A surface that mixes nonpolar side chains with charged groups and exposed backbone sets a binder competing tasks. Burying the nonpolar parts releases water, but every polar group buried with them loses its solvent partners and needs new ones. The site considered here, on a phage protein from Bacillota, poses this problem to a nanobody. All structures and binding outcomes below are computational estimates, and none has been measured.

The target sequence is: MAKTNWNKTLGEVLNQQTQQKVMVSEKTGKEYTTEVVPSLNVLSIGSLEEVDGKFKYAVVDTANDLEYIIKAPNKVELKFGTQLQFKYVRGGVTTNGMGWFAADSVAVVQRNA

The starting nanobody is: QVQLQESGGGLVQPGGSLRLSCAASGFTFSNYTMSWVRQAPGEGREWVSMISGGGGKTYYADSVKGRFTIARDNVKNTLYLLMDSLKSDDTAVYYCARFKHSNYLTIYWGQGTQVTVSS

The two are predicted to dock like this:
């Protein structure tokens, strides 16, 4: 994973409100605090890739005219155009301008149809 | 250089029809998901429809479902939006948009074409 730089905050990158959340490092077991987007609603383009036991979702953030990839630990059934809600999204943009984002979970947003 | 050029907008009466076109160049058109996005004055952007690279998968916003049809011609590198049963709420600038398939944060946009539905 590339070294993070402060070119932009998570809130600036995703144009979202953030909050602090206490996390536990999987590597060290120690608590740390990071900024997260508590809830993020986006559209799937139908792409799902499993990497190292997690799932990469390619999405379009129509509210902010962005596209990006979010990793989540769980798999959901989706198709092109499915609305997804990601919980506690964290990440940022590296000095090379590449985005990386991860969430605690993903769910399909209800639909009326 | 990626270029997207919309055309086919105009003034129509409620209940009328229009066909929008988007001419694409500078990339392998069939490899990309394409979409139509509209923006009415003083409002945010609304994603209207999307179509997969091969054309086999489509998405429509609930506000246009059953009235609008997205299509693409991968030989002519052209994206279409067939709009039927137009309402005043459909008045907007309509943009053609291309998605990258990587983790870039950039969407490519055309210049837009104005659709005005007025009695």
């Amino acid at each position: 994973m590339a070294k993070t730089n402060w070119n932009k905050t998570l809130g600036e990158v995703l144009n979202q409100q953030t909050q602090q959340k206490v996390m536990v490092s999987e590597k060290t077991g120690k608590e740390y605090t990071t900024e997260v987007v508590p809830s993020l609603n986006v559209l799937s383009i139908g792409s799902l890739e499993e990497v190292d036991g997690k799932f990469k979702y390619a999405v379009v953030d129509t509210a902010n005219d962005l596209e990006y990839i979010i990793k989540a630990p769980n798999k959901v059934e989706l198709k092109f155009g499915t609305q997804l809600q990601f919980k506690y999204v964290r990440g940022g943009v590296t000095t090379n301008g590449m985005g990386w984002f991860a969430a605690d979970s993903v769910a399909v947003v209800q639909r009326n149809a | 250089q990626v270029q997207l050029q919309e055309s086919g907008g105009g003034l129509v009466q409620p209940g009328g029809s229009l066909r929008l076109s988007c001419a694409a160049s500078g990339f392998t058109f069939s490899n990309y998901t394409m979409s139509w996005v509209r923006q009415a004055p003083g409002e945010g952007r609304e994603w209207v429809s999307m179509i997969s690279g091969g054309g086999g998968k489509t998405y429509y916003a609930d506000s246009v479902k059953g009235r609008f049809t997205i299509a693409r011609d991968n030989v002519k590198n052209t994206l279409y939006l067939l709009m039927d049963s137009l309402k005043s709420d459909d008045t907007a600038v309509y943009y053609c948009a291309r998605f990258k398939h990587s983790n870039y944060l950039t969407i490519y946009w055309g210049q837009g074409t104005q659709v005005t539905v007025s009695s």

Residues are numbered sequentially along each chain, not by an antibody convention. All substitutions are in the binder, and each mutant is made from and compared with the incumbent, the best design so far. The first incumbent is the starting nanobody, which cannot be placed reliably on the target.

With M50F applied in CDR2, predicted binding is roughly maintained. The new phenylalanine lies against target I45 and F80, nonpolar loop residues that suit an aromatic ring. The original methionine has no dependable contacts for comparison, and with no clear advantage to the ring, M50 stays.

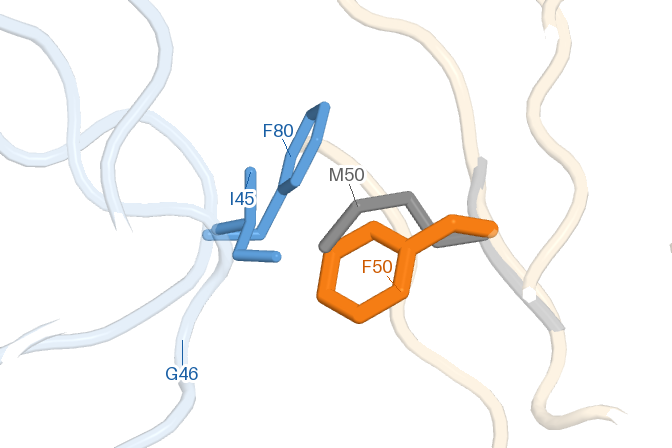
M50F near target I45, G46 and F80, with the old binder laid onto the new pose, the old side chain gray, the new one orange and target residues blue. Throughout, dashed lines are the polar contacts of just the one model drawn; only those that persist from model to model count as bonds in the text.

When N103L is modelled in CDR3, the complex is destabilized. Leucine is similar in size to asparagine but lacks its hydrogen-bonding amide. Neither design settles into a trustworthy pose, so contacts cannot explain the loss, and the mutant is set aside.

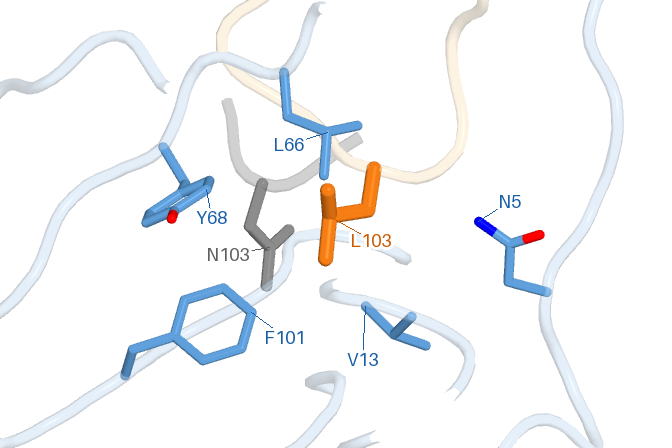
N103L near target V13, L66, Y68 and F101, with the old binder superposed on the new pose.

The computed effect of T58D+S102T is about neutral for binding. The pair adds a negative charge to CDR2 and a methyl branch to CDR3. The binder's placement is uncertain before and after, so this says little about either position. The starting design remains the incumbent.

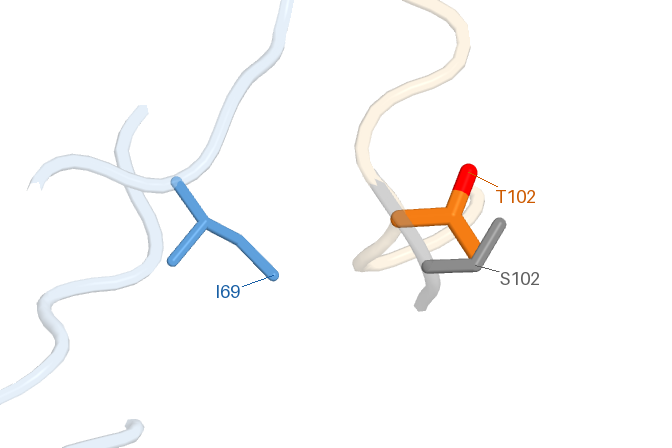
S102T beside target I69.

The T58F+N103D mutant is predicted to bind less tightly than the incumbent. An aromatic ring replaces a small polar group in CDR2, and a carboxylate replaces an amide in CDR3. There are again no reliable contacts to interpret, and neither substitution can be blamed alone. The pair is dropped.

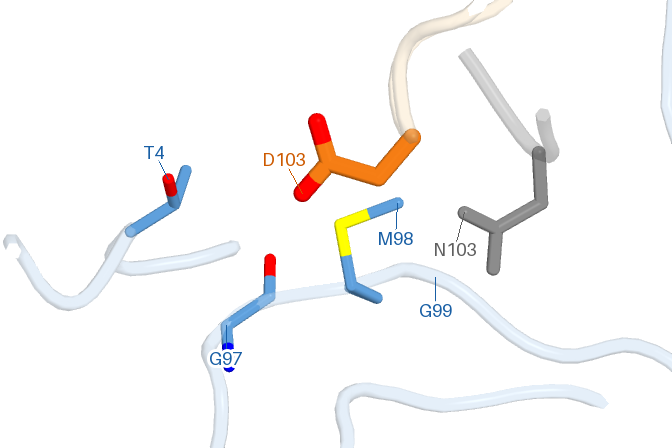
N103D near target T4, G97, M98 and G99, with the old binder laid onto the new pose.

The modelled interaction between the target and the L105S mutant benefits. Whereas the leucine could not be located with confidence, the serine in CDR3 rests against target E67, and their backbones form a hydrogen bond. Since this bond does not use the serine hydroxyl, a plausible inference is that the smaller side chain lets CDR3 approach the target strand closely enough to pair with it. This mutant becomes the incumbent.

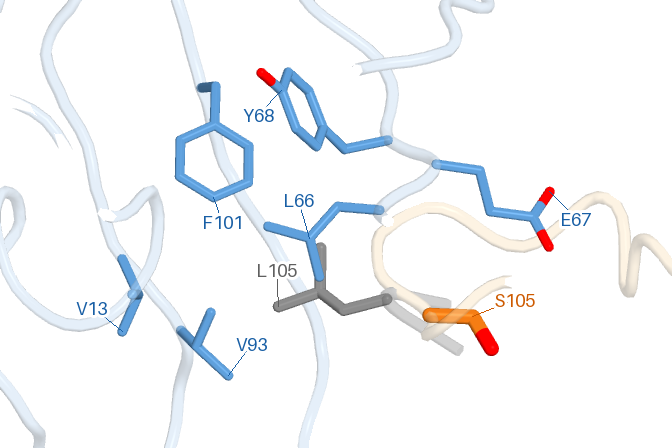
L105S among target V13, L66, E67, Y68, V93 and F101.

Set against this incumbent, I107N underperforms in predicted binding. The isoleucine in CDR3 fits against target V60, D65, L66 and E67, and its backbone bonds to that of D65. Asparagine keeps the bond but loses the packing, as might be expected of an amide beside valine and leucine. Elsewhere, binder M50 leaves target I45, binder N103 loses its backbone bond to target I69, and binder S105 trades packing against target E67 for a hydrogen bond. Isoleucine is retained.

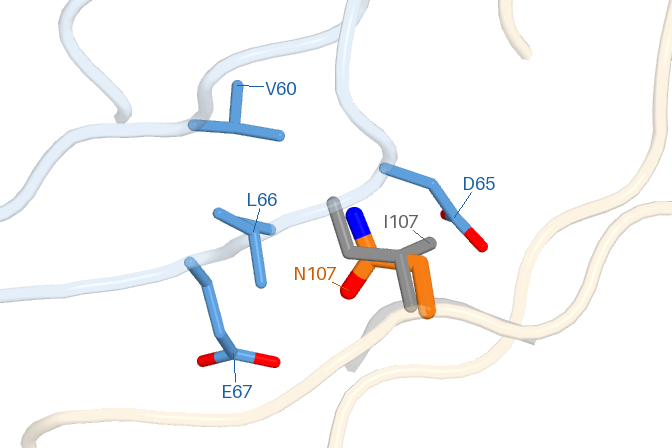
I107N beside target V60, D65, L66 and E67.

With S102H+I107Y applied, binding is expected to be reduced. Binder S102 only grazes target E67, Y68 and I69, and histidine grazes E67 alone. Tyrosine at 107 preserves the backbone bond to target D65 and much of the isoleucine's packing, but exchanges target E67 for T62. The long ring may fit less well than a compact branched chain, although the histidine could also contribute. Neither is kept.

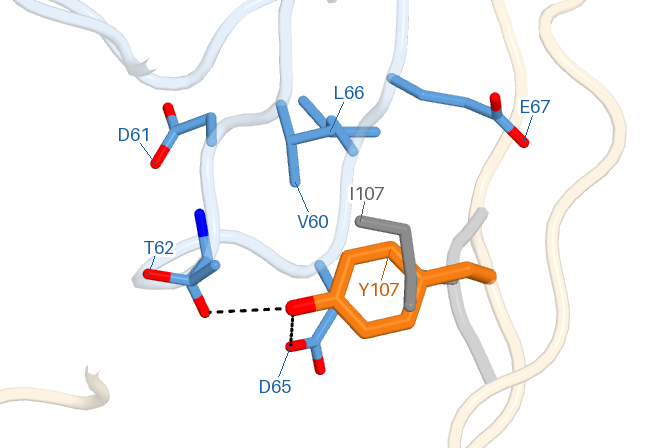
I107Y with target V60, T62, D65, L66 and E67.

When Y59W is modelled, the stability of the complex is essentially unaffected. Tyrosine and tryptophan at this CDR2 position both lean on target F80. The smaller ring apparently supplies what this aromatic contact can use, and the incumbent keeps its tyrosine.

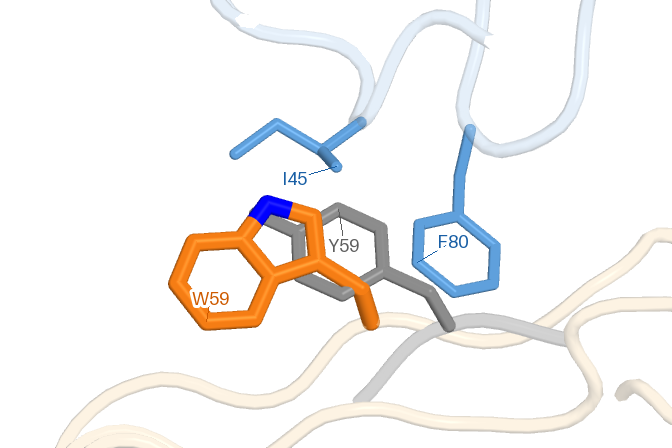
Y59W beside target I45 and F80.

The computed effect of N103F+T106R is favorable for binding. Binder N103 contacts target I69, M98 and G99 and hydrogen bonds to the G99 backbone. Phenylalanine gives up that bond, keeps the main-chain pairing with target I69, and spreads across target V93, M98, G99, W100 and F101. Binder position 106 only skims target D65, L66 and E67, whether as threonine or arginine. Broader nonpolar burial at 103 is a plausible cause, but the substitutions are not separated, and both pass into the new incumbent.

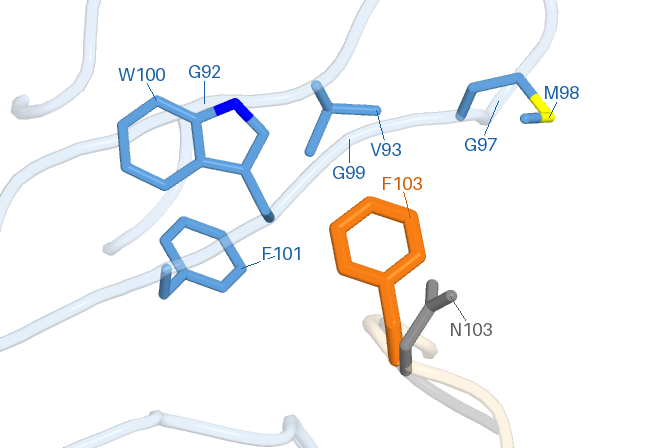
N103F with target V93, M98, G99, W100 and F101.

The Y104S+R106Y mutant is predicted to bind far less tightly than the incumbent. In CDR3, Y104 nestles among target V13, L66, Y68, V93 and F101, and its hydroxyl bonds to the V13 backbone. Serine is too short to fill such a space, and the mutant has no reliable pose. Since binder R106 is peripheral, losing the ring at 104 is the likelier cause. The pair is rejected.

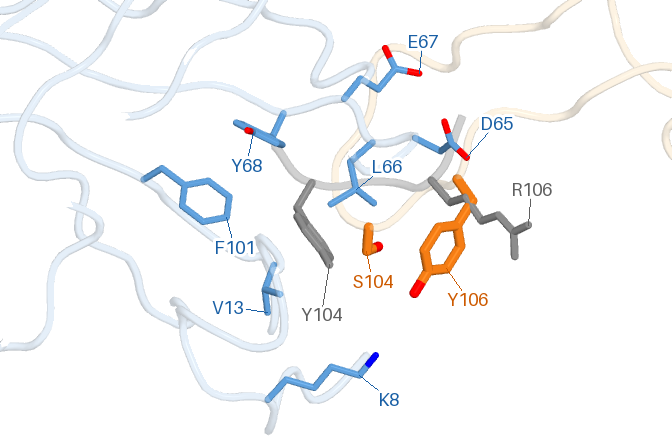
Y104S+R106Y with target V13, D65, L66, E67, Y68 and F101.

The predicted interaction with the Y104I+R106K mutant suffers. Lysine preserves the arginine's charge and its marginal contact with the target. Isoleucine at 104 still reaches target Y68 and F101, but loses target V13, L66 and V93 along with the hydrogen bond. Nonpolar character alone seems a poor replacement for the tyrosine's reach and polar tip, and the incumbent stands.

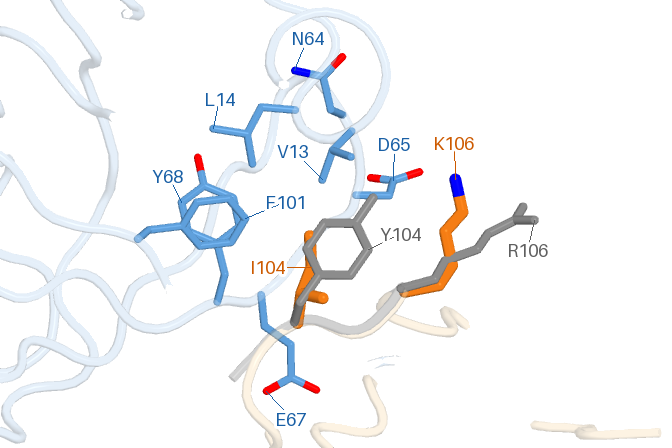
Y104I+R106K near target V13, D65, E67, Y68 and F101.

Compared with the incumbent, Y104N+I107L falls far short in computed binding. Asparagine removes the ring that lay among the target's nonpolar residues, while leucine moves the branch point of the side chain that met target V60 and L66. The binder can no longer be placed with confidence. The result agrees with the other replacements of binder Y104, though leucine may share the blame, and both are discarded.

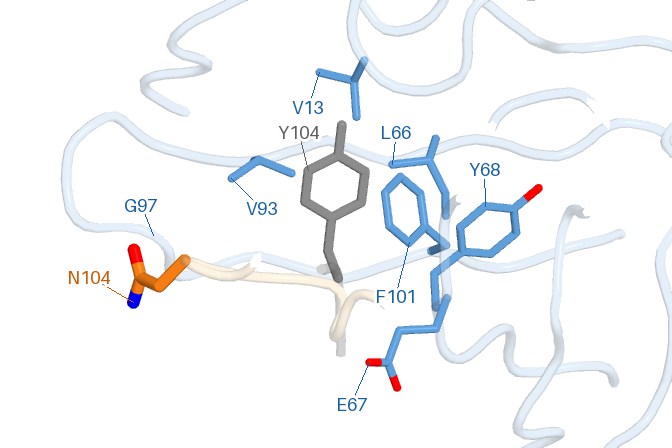
Y104N near target V13, L66, Y68, V93 and F101, with the mutant laid onto the earlier design's pose.

With F99M applied in CDR3, predicted binding is enhanced. The phenylalanine lies against target V60 and E67, whereas methionine contacts target I45. A flexible, nonaromatic chain may be easier to accommodate here than a rigid ring, although the exchange of partners does not itself explain the gain. The substitution is carried forward.

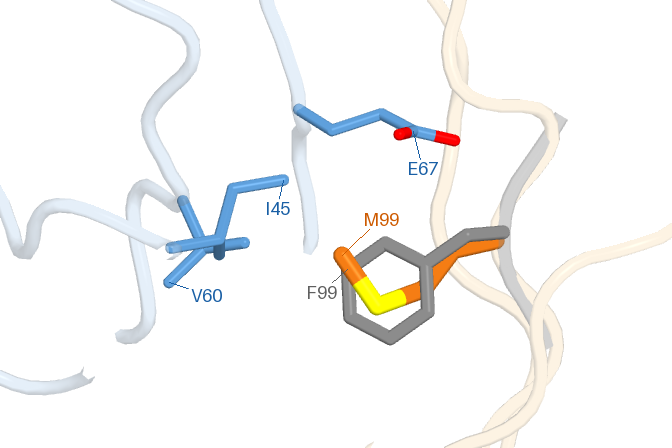
F99M among target I45, V60 and E67.

When Y104T is modelled, the complex is greatly destabilized. Threonine retains contact with target Y68 and F101 but loses target V13, L66 and V93 and the bond to the V13 backbone. The neighbouring binder residue, F103, also loses its backbone bond to target I69 and its hold on target V93 and G99. This single substitution isolates the tyrosine's importance and suggests that it steadies the adjacent loop as well as filling its own site. Y104 is retained.

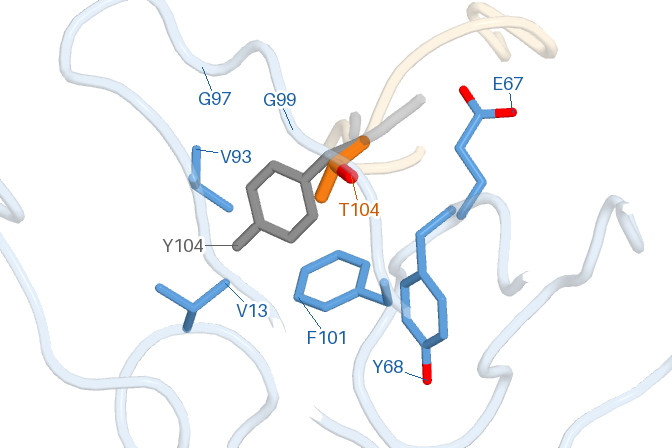
Y104T with target V13, Y68, V93, G99 and F101.

The computed effect of M99L+F103D is favorable for binding. Leucine at 99 exchanges target I45 for V60 and E67, the partners phenylalanine had there. Aspartate at 103 gives up target V93, W100 and F101, but keeps target M98, G99 and the main-chain bond to I69, and restores the hydrogen bond to the G99 backbone. In the binder framework, W47 gains a hydrogen bond to target T62, and W109 comes to rest against that residue. These polar contacts and the added framework support may outweigh the lost aromatic burial, but neither substitution earns the credit alone. Both join the incumbent.

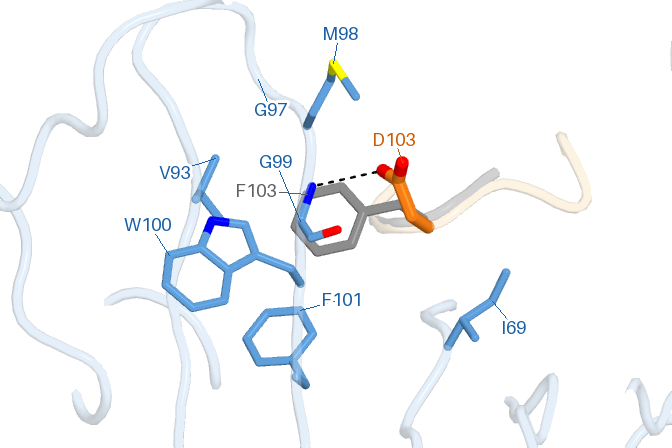
F103D beside target I69, V93, M98, G99, W100 and F101.

The M50T+Y104V mutant is predicted to bind far less tightly than the incumbent. Threonine at 50 keeps target F80 but loses the methionine's contact with target I45. Valine at 104 holds only target Y68 and F101, without the tyrosine's hydrogen bond, and binder D103 loses its pairing with target I69 and its packing against target G99. New contacts from binder Y59 to target G46 and binder D62 to target K79 do not compensate. The resemblance to Y104T points toward position 104 without clearing M50T, and neither is kept.

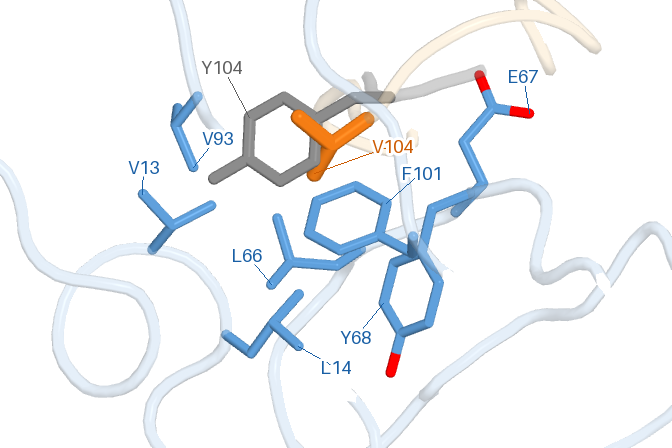
Y104V among target V13, L66, Y68, V93 and F101.

The best design overall is therefore the incumbent formed by M99L+F103D, which differs from the start by F99L+N103D+L105S+T106R. Its predicted binding is far better than that of the starting nanobody, and its interface is modelled with confidence.

Its sequence is: QVQLQESGGGLVQPGGSLRLSCAASGFTFSNYTMSWVRQAPGEGREWVSMISGGGGKTYYADSVKGRFTIARDNVKNTLYLLMDSLKSDDTAVYYCARLKHSDYSRIYWGQGTQVTVSS

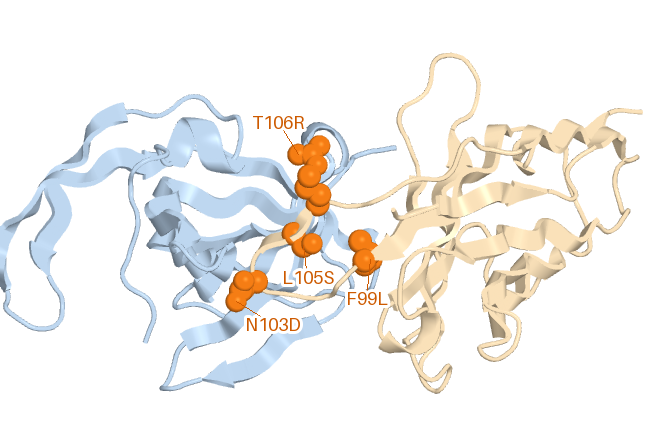
The whole final complex, with the target pale blue, the binder pale orange and side chains that differ from the start as orange spheres.

The predictions favor a binder whose CDR3 runs alongside a target strand, with the backbone at binder positions 103, 105 and 107 bonded to target I69, E67 and D65, respectively. This arrangement appears to want a small residue such as serine at 105 and a compact nonpolar isoleucine at 107, against target V60 and L66. Above all it wants tyrosine at 104, with its ring among target V13, L66, Y68, V93 and F101 and its hydroxyl on the V13 backbone. Binder position 99 does well with methionine or leucine. Position 103 accommodates either aromatic burial or a short polar group bonded to target G99, although both improve predicted binding only in combination with another substitution.

Around this core, binder M50 and Y59 offer nonpolar surface to target F80, with M50 also reaching target I45. From the framework, W47 covers target L43, V60 and F80, binder R45, W47 and W109 gather around target T62, and binder D62 forms a salt bridge with target K79, though none of these framework positions is varied. The predictions give no reward for larger rings at 50 or 59. They argue against leucine at 105, against asparagine and possibly tyrosine at 107, and most consistently against any small or aliphatic replacement for the tyrosine at 104.